Side-chain requirements for a minibinder against an actinomycete integration host factor-like protein

The target is an integration host factor-like helix-two turn-helix domain-containing protein from Actinomycetota, and the sequence studied may represent one domain of it.

Target sequence: MAIPTLSPEQLQSARSAATQARRARADFKNRLRRGELTLGQALDQAAGDDVLAHIKVVDLLKALPRVGEKRAAAIMERLDIAPNRRVRGLGHHQIAGLKKEFH

The binder is a helical miniprotein of 92 residues.

Starting sequence: PELSEEELRRLAEELELDEEEARAFIEVYRRAAPLFDNPETAADYLIYLGAGFGFEDLLAHFPQFLELLERFRRGEIEDPEEVRREARRAAQ

The predicted pose of the binder on its target:
């Protein structure tokens, strides 16, 4: 027995989905940069979306005005969030801490 | 033969993987490719299974992912879409 090849349609769909996911994550971060979303709103929306939940927490924080690498790392360290953590992996108390930090 | 590291990095760029995810993609490919008859089919399946979520997560749970691929190869799962859903579940 062998793993079947993917159909041309499945391959096209997968590559299209990867492109759409990349664009969706970039667009989401840009909305945060432009102030169209608060961090709290961004965390809530990302938690409900498998594509957005894959964004690294550090990258989401760095999308906020005046938040660079040093400030994002300090916030994450205080909240016990690993440097490579994605939104999907945040616990309830970590989400609450992030919302409080930027309220 | 197998896709070169250069070819794999090109695929990682097309998927917009950061450096950590690109390394994970390449490592998952190297470990999973022997299960496939065709190295390009292996790459296609990794793109299919991993598009929109994380290769670091697949690598961290690689024994479960490997068992899933073996079930698929044995015909216990017939639908590639079901394999994709199970891979995401296993990686969480």
């Amino acid at each position: 027995m062998a793993i079947p090849t993917l159909s041309p349609e499945q391959l096209q769909s997968a590559r299209s989905a990867a492109t759409q996911a990349r664009r969706a994550r970039a667009d989401f971060k840009n909305r945060l940069r432009r102030g169209e979303l608060t961090l709290g709103q961004a965390l809530d929306q990302a938690a409900g979306d498998d594509v957005l939940a894959h964004i690294k927490v550090v990258d989401l924080l760095k999308a906020l005005p005046r938040v660079g690498e040093k400030r994002a790392a300090a916030i994450m360290e205080r909240l016990d969030i690993a440097p490579n953590r994605r939104v999907r992996g945040l616990g309830h108390h970590q989400i609450a801490g992030l919302k409080k930090e930027f309220h | 033969p197998e896709l070169s590291e250069e070819e794999l990095r090109r695929l990682a760029e097309e998927l917009e993987l950061d450096e950590e995810e690109a390394r994970a993609f390449i490592e998952v490919y190297r470990r999973a490719a022997p299960l496939f008859d065709n190295p390009e089919t292996a790459a296609d399946y990794l793109i299919y299974l991993g598009a929109g979520f994380g290769f670091e997560d697949l690598l961290a749970h690689f024994p479960q992912f490997l068992e899933l691929l073996e079930r698929f190869r044995r015909g216990e799962i017939e639908d590639p879409e079901e394999v994709r859903r199970e891979a995401r579940r296993a990686a969480q």

The site on the target comprises a largely nonpolar N-terminal loop (Met1 to Leu6), a helix rich in alanine and arginine (Gln10 to Arg25), and a more distant stretch of sequence that contributes Asp50, Val51, His54, Lys56, Arg86 and Arg88. All structures and binding outcomes here are computed, and none has been checked by experiment. Each variant is made from, and compared with, the best design so far, called the reference. Substitutions always refer to the binder.

(1) Were the binder to take on Leu15Asp, the predicted result would be weaker binding. Leu15, in helix 1, only grazes target Ala18, and the variant cannot be placed reliably on the target. So marginal a contact does not explain the loss, and the starting design remains the reference.

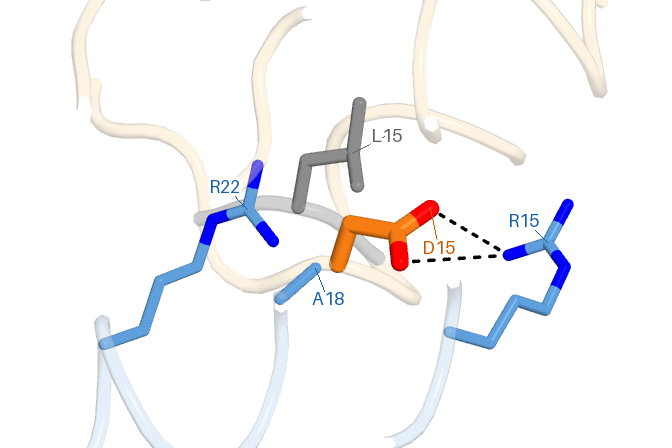
Leu15Asp is shown with the old side chain in gray, the new one in orange, and target Arg15, Ala18 and Arg22 in blue. In every panel, a dashed line is a polar contact in that particular model; the text goes by what most predictions agree on, which may be fewer bonds.

(2) With Tyr45Met and Arg73Phe in place, modelled binding falls sharply. Tyr45, in helix 3, rests against target Ile3, Pro4 and Leu6 and hydrogen-bonds to the Pro4 backbone, while Arg73, in helix 5, also meets target Ile3. No dependable complex emerges, and the pair is discarded. Loss of the tyrosine ring and hydroxyl is a plausible cause, although neither substitution is isolated.

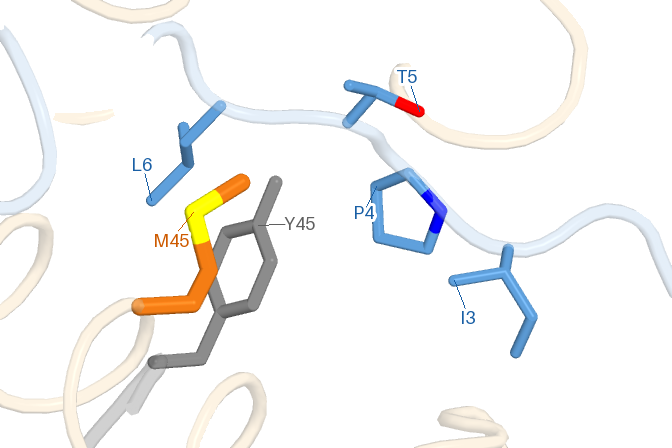
Tyr45Met is shown beside target Ile3, Pro4, Thr5 and Leu6.

(3) Asp44Glu makes no appreciable difference to predicted binding and is not retained. The longer acid in helix 3 still touches target Leu11, but the salt bridge to target Arg15 disappears, as does the contact of binder Ile47 with that arginine. This particular bridge therefore seems dispensable.

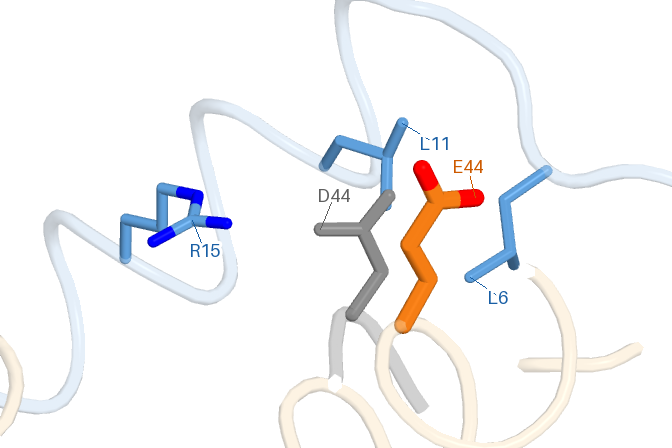
Asp44Glu is shown with target Leu6, Leu11 and Arg15.

(4) If Ala51Ile and Gly52Ala are made, binding is expected to be poorer. In helix 3 of the reference, Ala51 lies against target Ala18, and Gly52 just reaches target Ala21, Arg25 and His54. The variant has no well-defined bound position and is set aside. Isoleucine may crowd the target helix, but its effect cannot be separated from that of the new alanine.

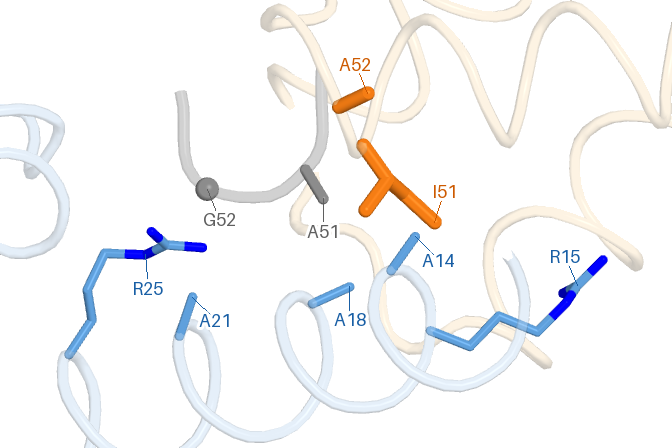
Ala51Ile and Gly52Ala are laid onto the earlier design's pose, near target Ala14, Arg15, Ala18, Ala21 and Arg25.

(5) Once Ala51Gly is introduced, binding is expected to increase relative to the reference. The methyl contact with target Ala18 gives way to a hydrogen bond from the binder backbone to target Arg22. Binder Tyr45 also gains target Thr5, while binder Pro80 leaves target Leu6. Removing the side chain probably gives the arginine better access to the main chain. This variant becomes the reference.

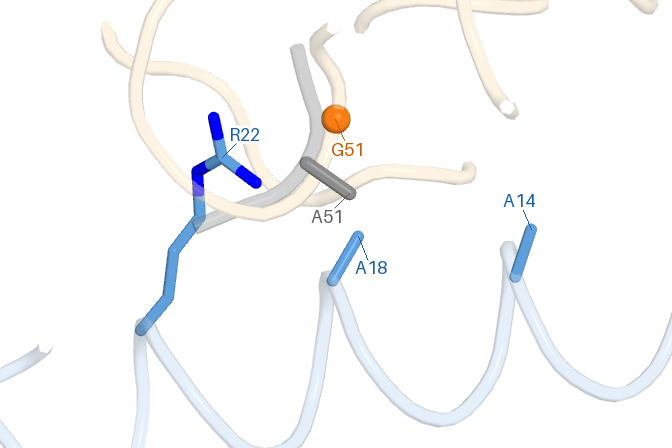
Ala51Gly is shown with target Ala14, Ala18 and Arg22.

(6) Were the binder to take on Gly51Val and Phe72Gln, computed binding would decline. Valine touches target Ala17 but forfeits the backbone bond to target Arg22, while Gln72, in helix 5, offers target Ile3 and Pro4 an amide in place of a nonpolar ring. Despite some new contacts elsewhere, binder Glu16 and Glu21 lose their salt bridges to target Arg23 and Arg22, and binder Tyr45 loses its hydrogen bond. Either substitution could be responsible, and neither is kept.

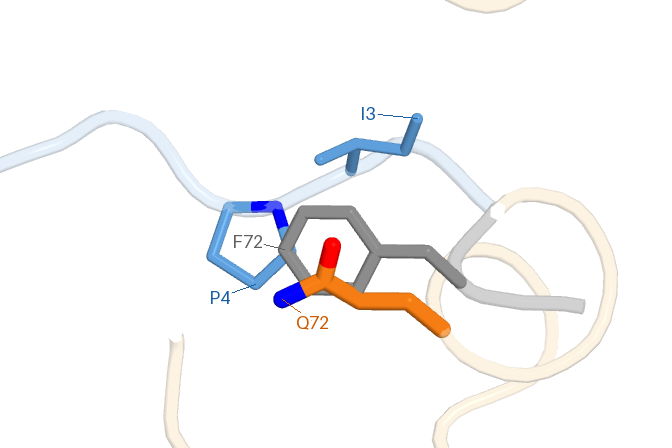
Phe72Gln is shown beside target Ile3 and Pro4.

(7) With Phe36Met, Ile47Ser and Arg84Leu in place, predicted binding drops steeply. In the reference, loop residue Phe36 covers target Ile3, Ile47 in helix 3 lies along target Arg15, and Arg84 in helix 6 brushes target Ala14. The variant yields no trustworthy complex and is dropped. Reduced nonpolar packing at positions 36 and 47 is one possible explanation.

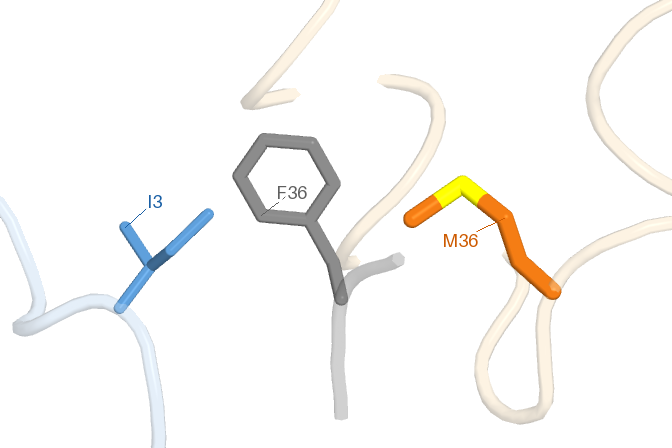
Phe36Met is laid onto the earlier design's pose, beside target Ile3.

(8) Ala90Leu leaves modelled binding essentially unchanged, and the reference stands. Neither residue at this helix 6 position makes lasting contact with the target, so the larger side chain apparently has nothing to add.

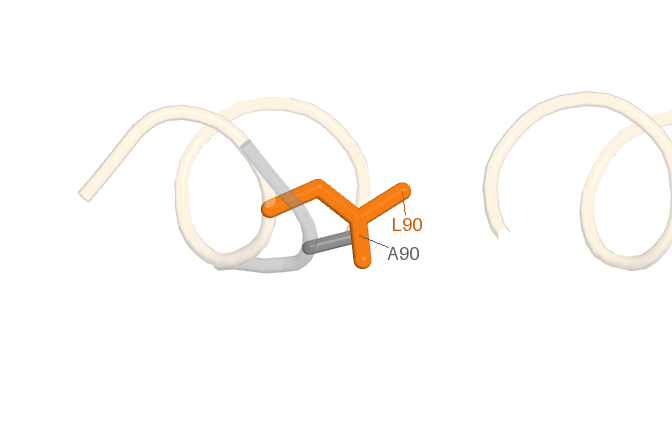
Ala90Leu is shown with the old binder laid onto the new pose and no target residue near enough to draw.

(9) If Glu14Gln and Tyr45Ile are made, binding is predicted to be poorer. In helix 1, the salt bridge from Glu14 to target Arg15 becomes a hydrogen bond. Ile45 retains only target Ile3, giving up Pro4, Thr5, Leu6 and the backbone bond, although binder Pro80 regains target Leu6. Both the lost charge and the shorter reach may contribute, and the pair is rejected.

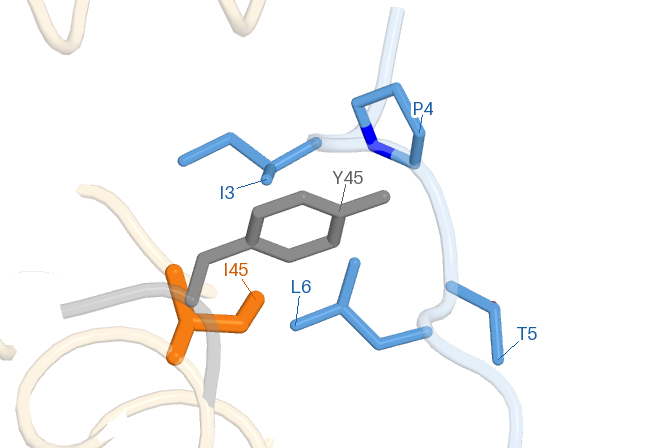
Tyr45Ile is shown with target Ile3, Pro4, Thr5 and Leu6.

(10) Once Leu17Met and Asp44Asn are introduced, binding is expected to increase. Met17, in a loop, touches target Arg22 more lightly than leucine does, and Asn44 stays against target Leu11. The new contacts arise at other positions: binder Leu15 meets target Arg15 and bonds through its backbone to target Arg22, and binder Glu16 reaches target Thr19. The loop may settle more favorably, though neither substitution can be credited alone. Both enter the reference.

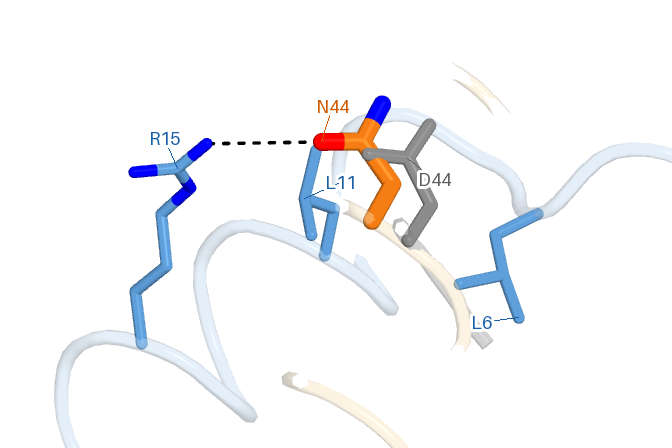
Asp44Asn is shown with target Leu6, Leu11 and Arg15.

(11) Arg73Ala makes computed binding neither stronger nor weaker and is not carried forward. Alanine preserves the contact with target Ile3 and adds target Met1, suggesting that the long, charged side chain is unnecessary here.

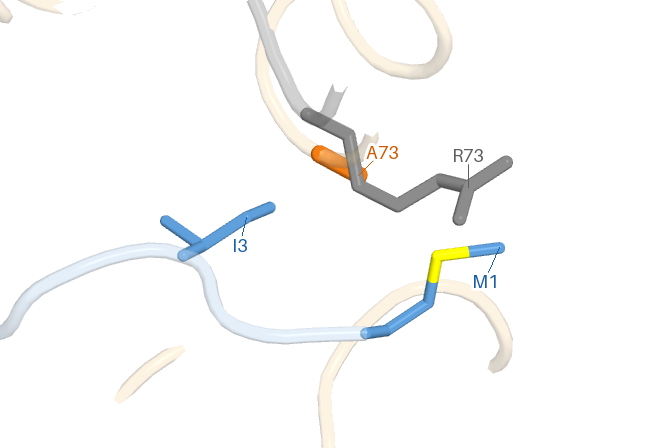
Arg73Ala is shown beside target Met1 and Ile3.

(12) If Phe53Glu, Glu56Trp and Asp57Glu are made, binding is expected to be much poorer. Position 53, in helix 3, keeps touching target His54 but loses its backbone bond to it and its contact with target Val51. In helix 4, Trp56 merely leans on target Arg86, replacing salt bridges to target Lys56 and Arg86, and Glu57 abandons target Arg86 for His54 and Arg88. Disrupted charge pairing and lost aromatic packing may both matter. The reference is unchanged.

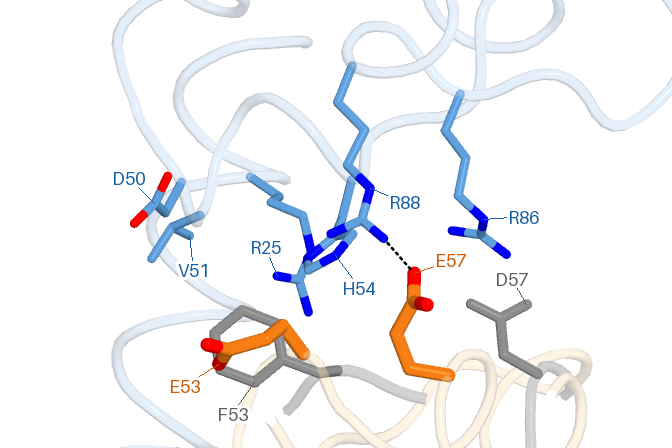
Phe53Glu and Asp57Glu are shown with target Arg25, Asp50, Val51, His54, Arg86 and Arg88.

(13) Were the binder to take on Phe72Leu, the result would be a predicted weakening of binding, so the reference stands. Leucine still contacts target Ile3 and Pro4, and binder Arg73 and Pro80 gain target Ala2 and Leu6, respectively. However, binder Gly51 loses its bond to target Arg22, which suggests that the smaller side chain shifts how the binder sits.

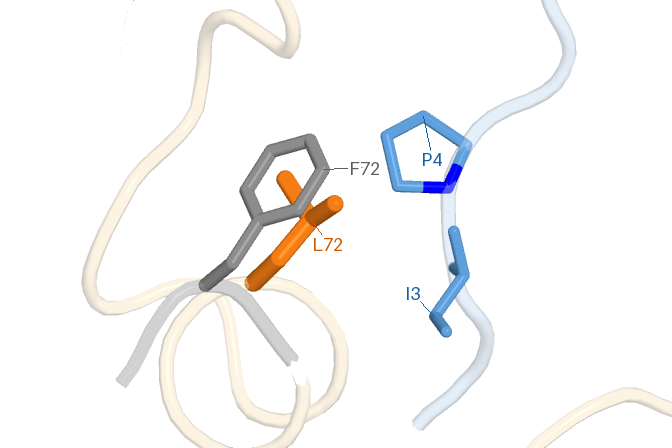
Phe72Leu is shown beside target Ile3 and Pro4.

(14) With Leu15Asp in place, this time in the current reference, modelled binding stays level. Aspartate forms a salt bridge with target Arg15 and keeps the backbone bond to target Arg22. The gain may be offset elsewhere: binder Glu16 loses packing against target Thr19 and Arg23, binder Gly51 loses its hydrogen bond, and binder Glu20 nears the like-charged target Asp59. The substitution is not kept, but the contrast with variant 1 indicates that its effect depends on the surrounding sequence.

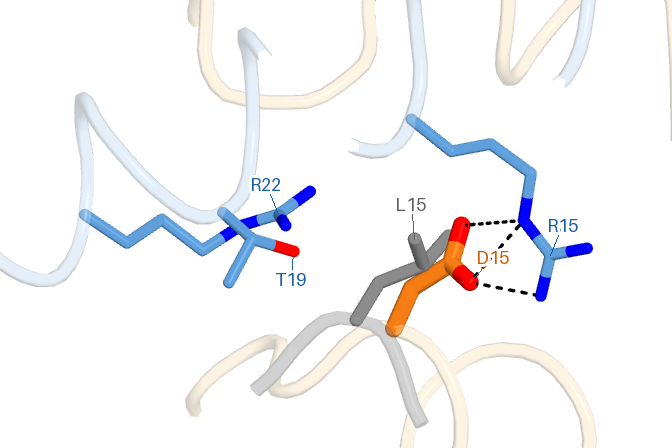
Leu15Asp is shown with target Arg15, Thr19 and Arg22.

(15) Together, Gly52Val, Phe62Leu and Phe72Leu make predicted binding stronger. Val52 adds nonpolar contact with target Ala17 while preserving the backbone bond to target Arg25. Position 62, in helix 5, has no persistent target contact before or after, and Leu72 remains on target Ile3 and Pro4. Binder Arg73 gains packing and a main-chain hydrogen bond with target Ala2, and binder Pro80 returns to target Leu6, though binder Leu15 loses its bond to target Arg22. Since Phe72Leu alone is unfavorable, one or both of its companions presumably compensate. All three enter the reference.

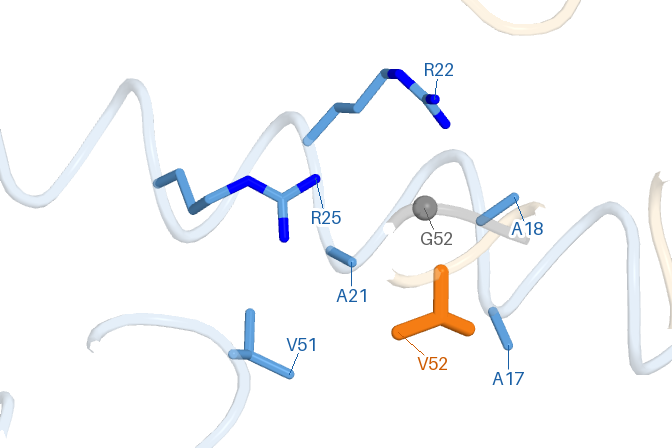
Gly52Val is shown with target Ala17, Ala18, Ala21, Arg22, Arg25 and Val51.

(16) Once Glu16Tyr, Glu21Trp and Glu78Leu are introduced, binding is expected to decrease. In its loop, Tyr16 keeps target Thr19 and gains a backbone bond to target Arg22, but loses the salt bridge to target Arg23. Trp21, in helix 2, exchanges a salt bridge with target Arg22 for packing against Arg22 and Arg25. Loop position 78 only skims target Pro4 in either form, and binder Arg73 loses its bond to target Ala2. Aromatic contact seems a poor replacement for charge pairing here, and the variant is dropped.

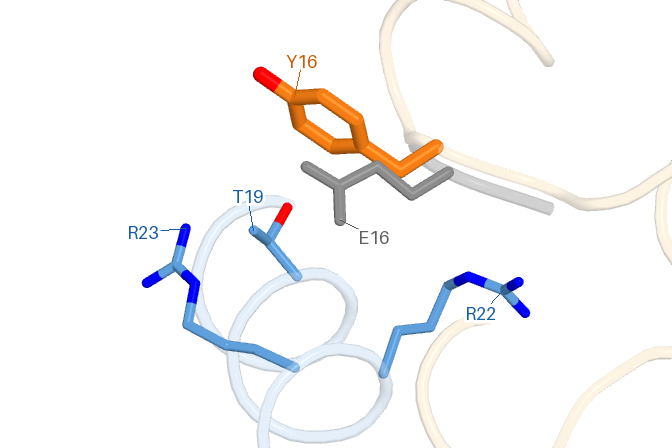
Glu16Tyr is shown with target Thr19, Arg22 and Arg23.

(17) Were the binder to take on Phe36Trp, computed binding would be about the same. Either ring covers target Ile3, so a larger aromatic appears tolerated without benefit. The reference keeps phenylalanine.

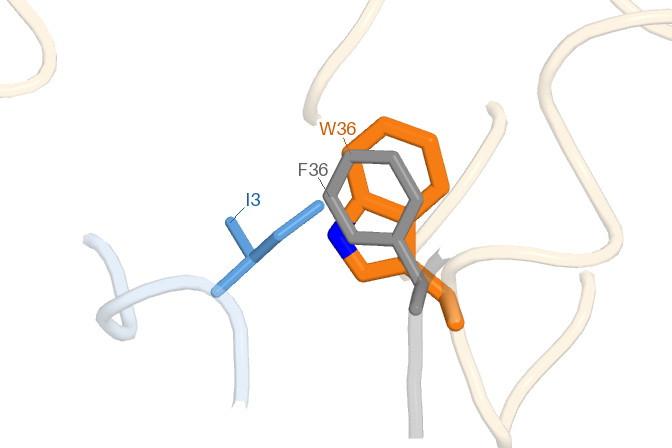
Phe36Trp is shown beside target Ile3.

(18) With Ile47Tyr and Gln92Tyr in place, predicted binding falls greatly, and neither is retained. Tyr47 still lies against target Arg15, and the C-terminal Tyr92 adds a hydrogen bond to the existing contact with target Arg88. Binder Arg73 trades its bond to the backbone of target Ala2 for one to Met1. These contacts do not account for so large a loss.

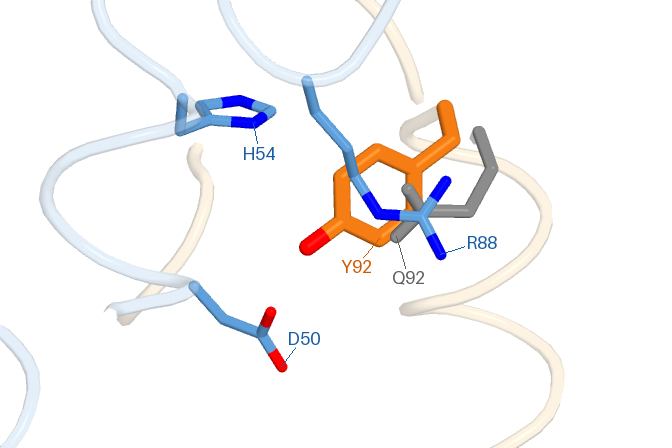
Gln92Tyr is shown with target Asp50, His54 and Arg88.

(19) Glu16Asp, Tyr48Trp and Val52Tyr make modelled binding far weaker and are rejected. Asp16 holds the salt bridge to target Arg23 but loses Thr19, while Trp48, in helix 3, adds target Gln10 to its contacts with Leu6 and Ala14. Tyr52 moves to target Ala21 and Val51, surrendering Ala17 and the backbone bond to Arg25, and binder Phe53 leaves target Asp50. Excess bulk at position 52 is a reasonable suspect, though it is not tested alone.

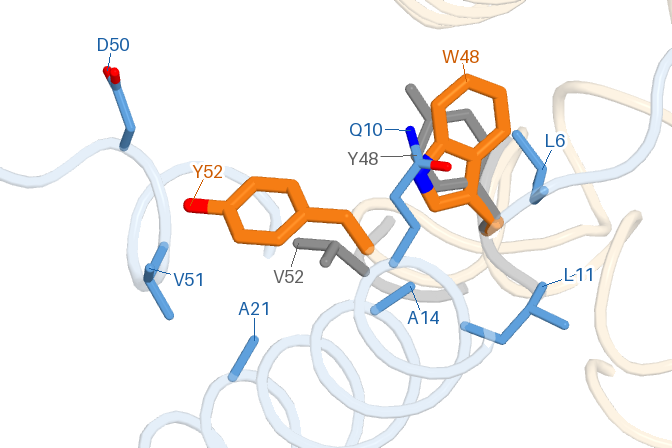
Val52Tyr and Tyr48Trp are shown with target Leu6, Gln10, Leu11, Ala14, Ala21, Asp50 and Val51.

The best design overall is variant 15, which carries Leu17Met, Asp44Asn, Ala51Gly, Gly52Val, Phe62Leu and Phe72Leu. Its interface is modelled with confidence, and its predicted binding is far better than that of the starting design.

Final sequence: PELSEEELRRLAEELEMDEEEARAFIEVYRRAAPLFDNPETAANYLIYLGGVFGFEDLLAHLPQFLELLERLRRGEIEDPEEVRREARRAAQ

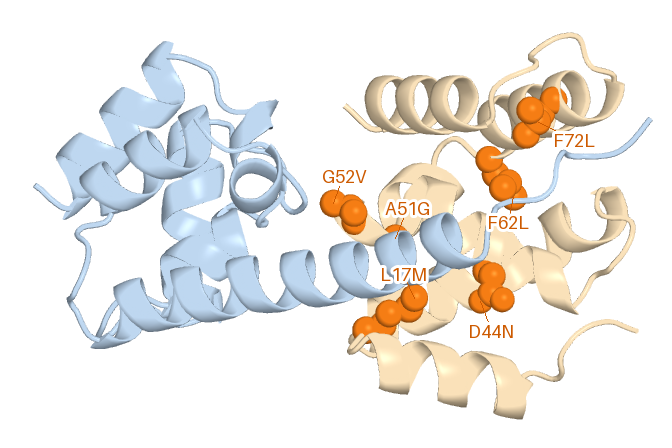
The final complex is shown with the target in pale blue, the binder in pale orange, and side chains that differ from the start as orange spheres.

Taken together, the predictions favor a binder that covers the target's N-terminal loop with aromatic and aliphatic side chains. Binder Tyr45 supplies both a ring and a hydrogen bond, supported by an aromatic at position 36, Tyr48, a hydrophobic residue at 72 and Pro80. Against the target helix, the favored design has Ile47, glycine at 51 and a compact valine at 52, with the backbone of the latter two bonding to target Arg22 and Arg25. Binder Phe53 rests on target His54, and acids at binder positions 14, 16, 21, 56 and 57 pair with target Arg15, Arg23, Arg22, Lys56 and Arg86. Binder positions 44 and 73 appear not to need a charge. The changes to avoid, inferred from combined substitutions, are adding bulk at 51, placing tyrosine at 47 or 52, removing the ring at 45 or 53, making 47 or 72 polar, and replacing the paired acids with neutral or aromatic residues.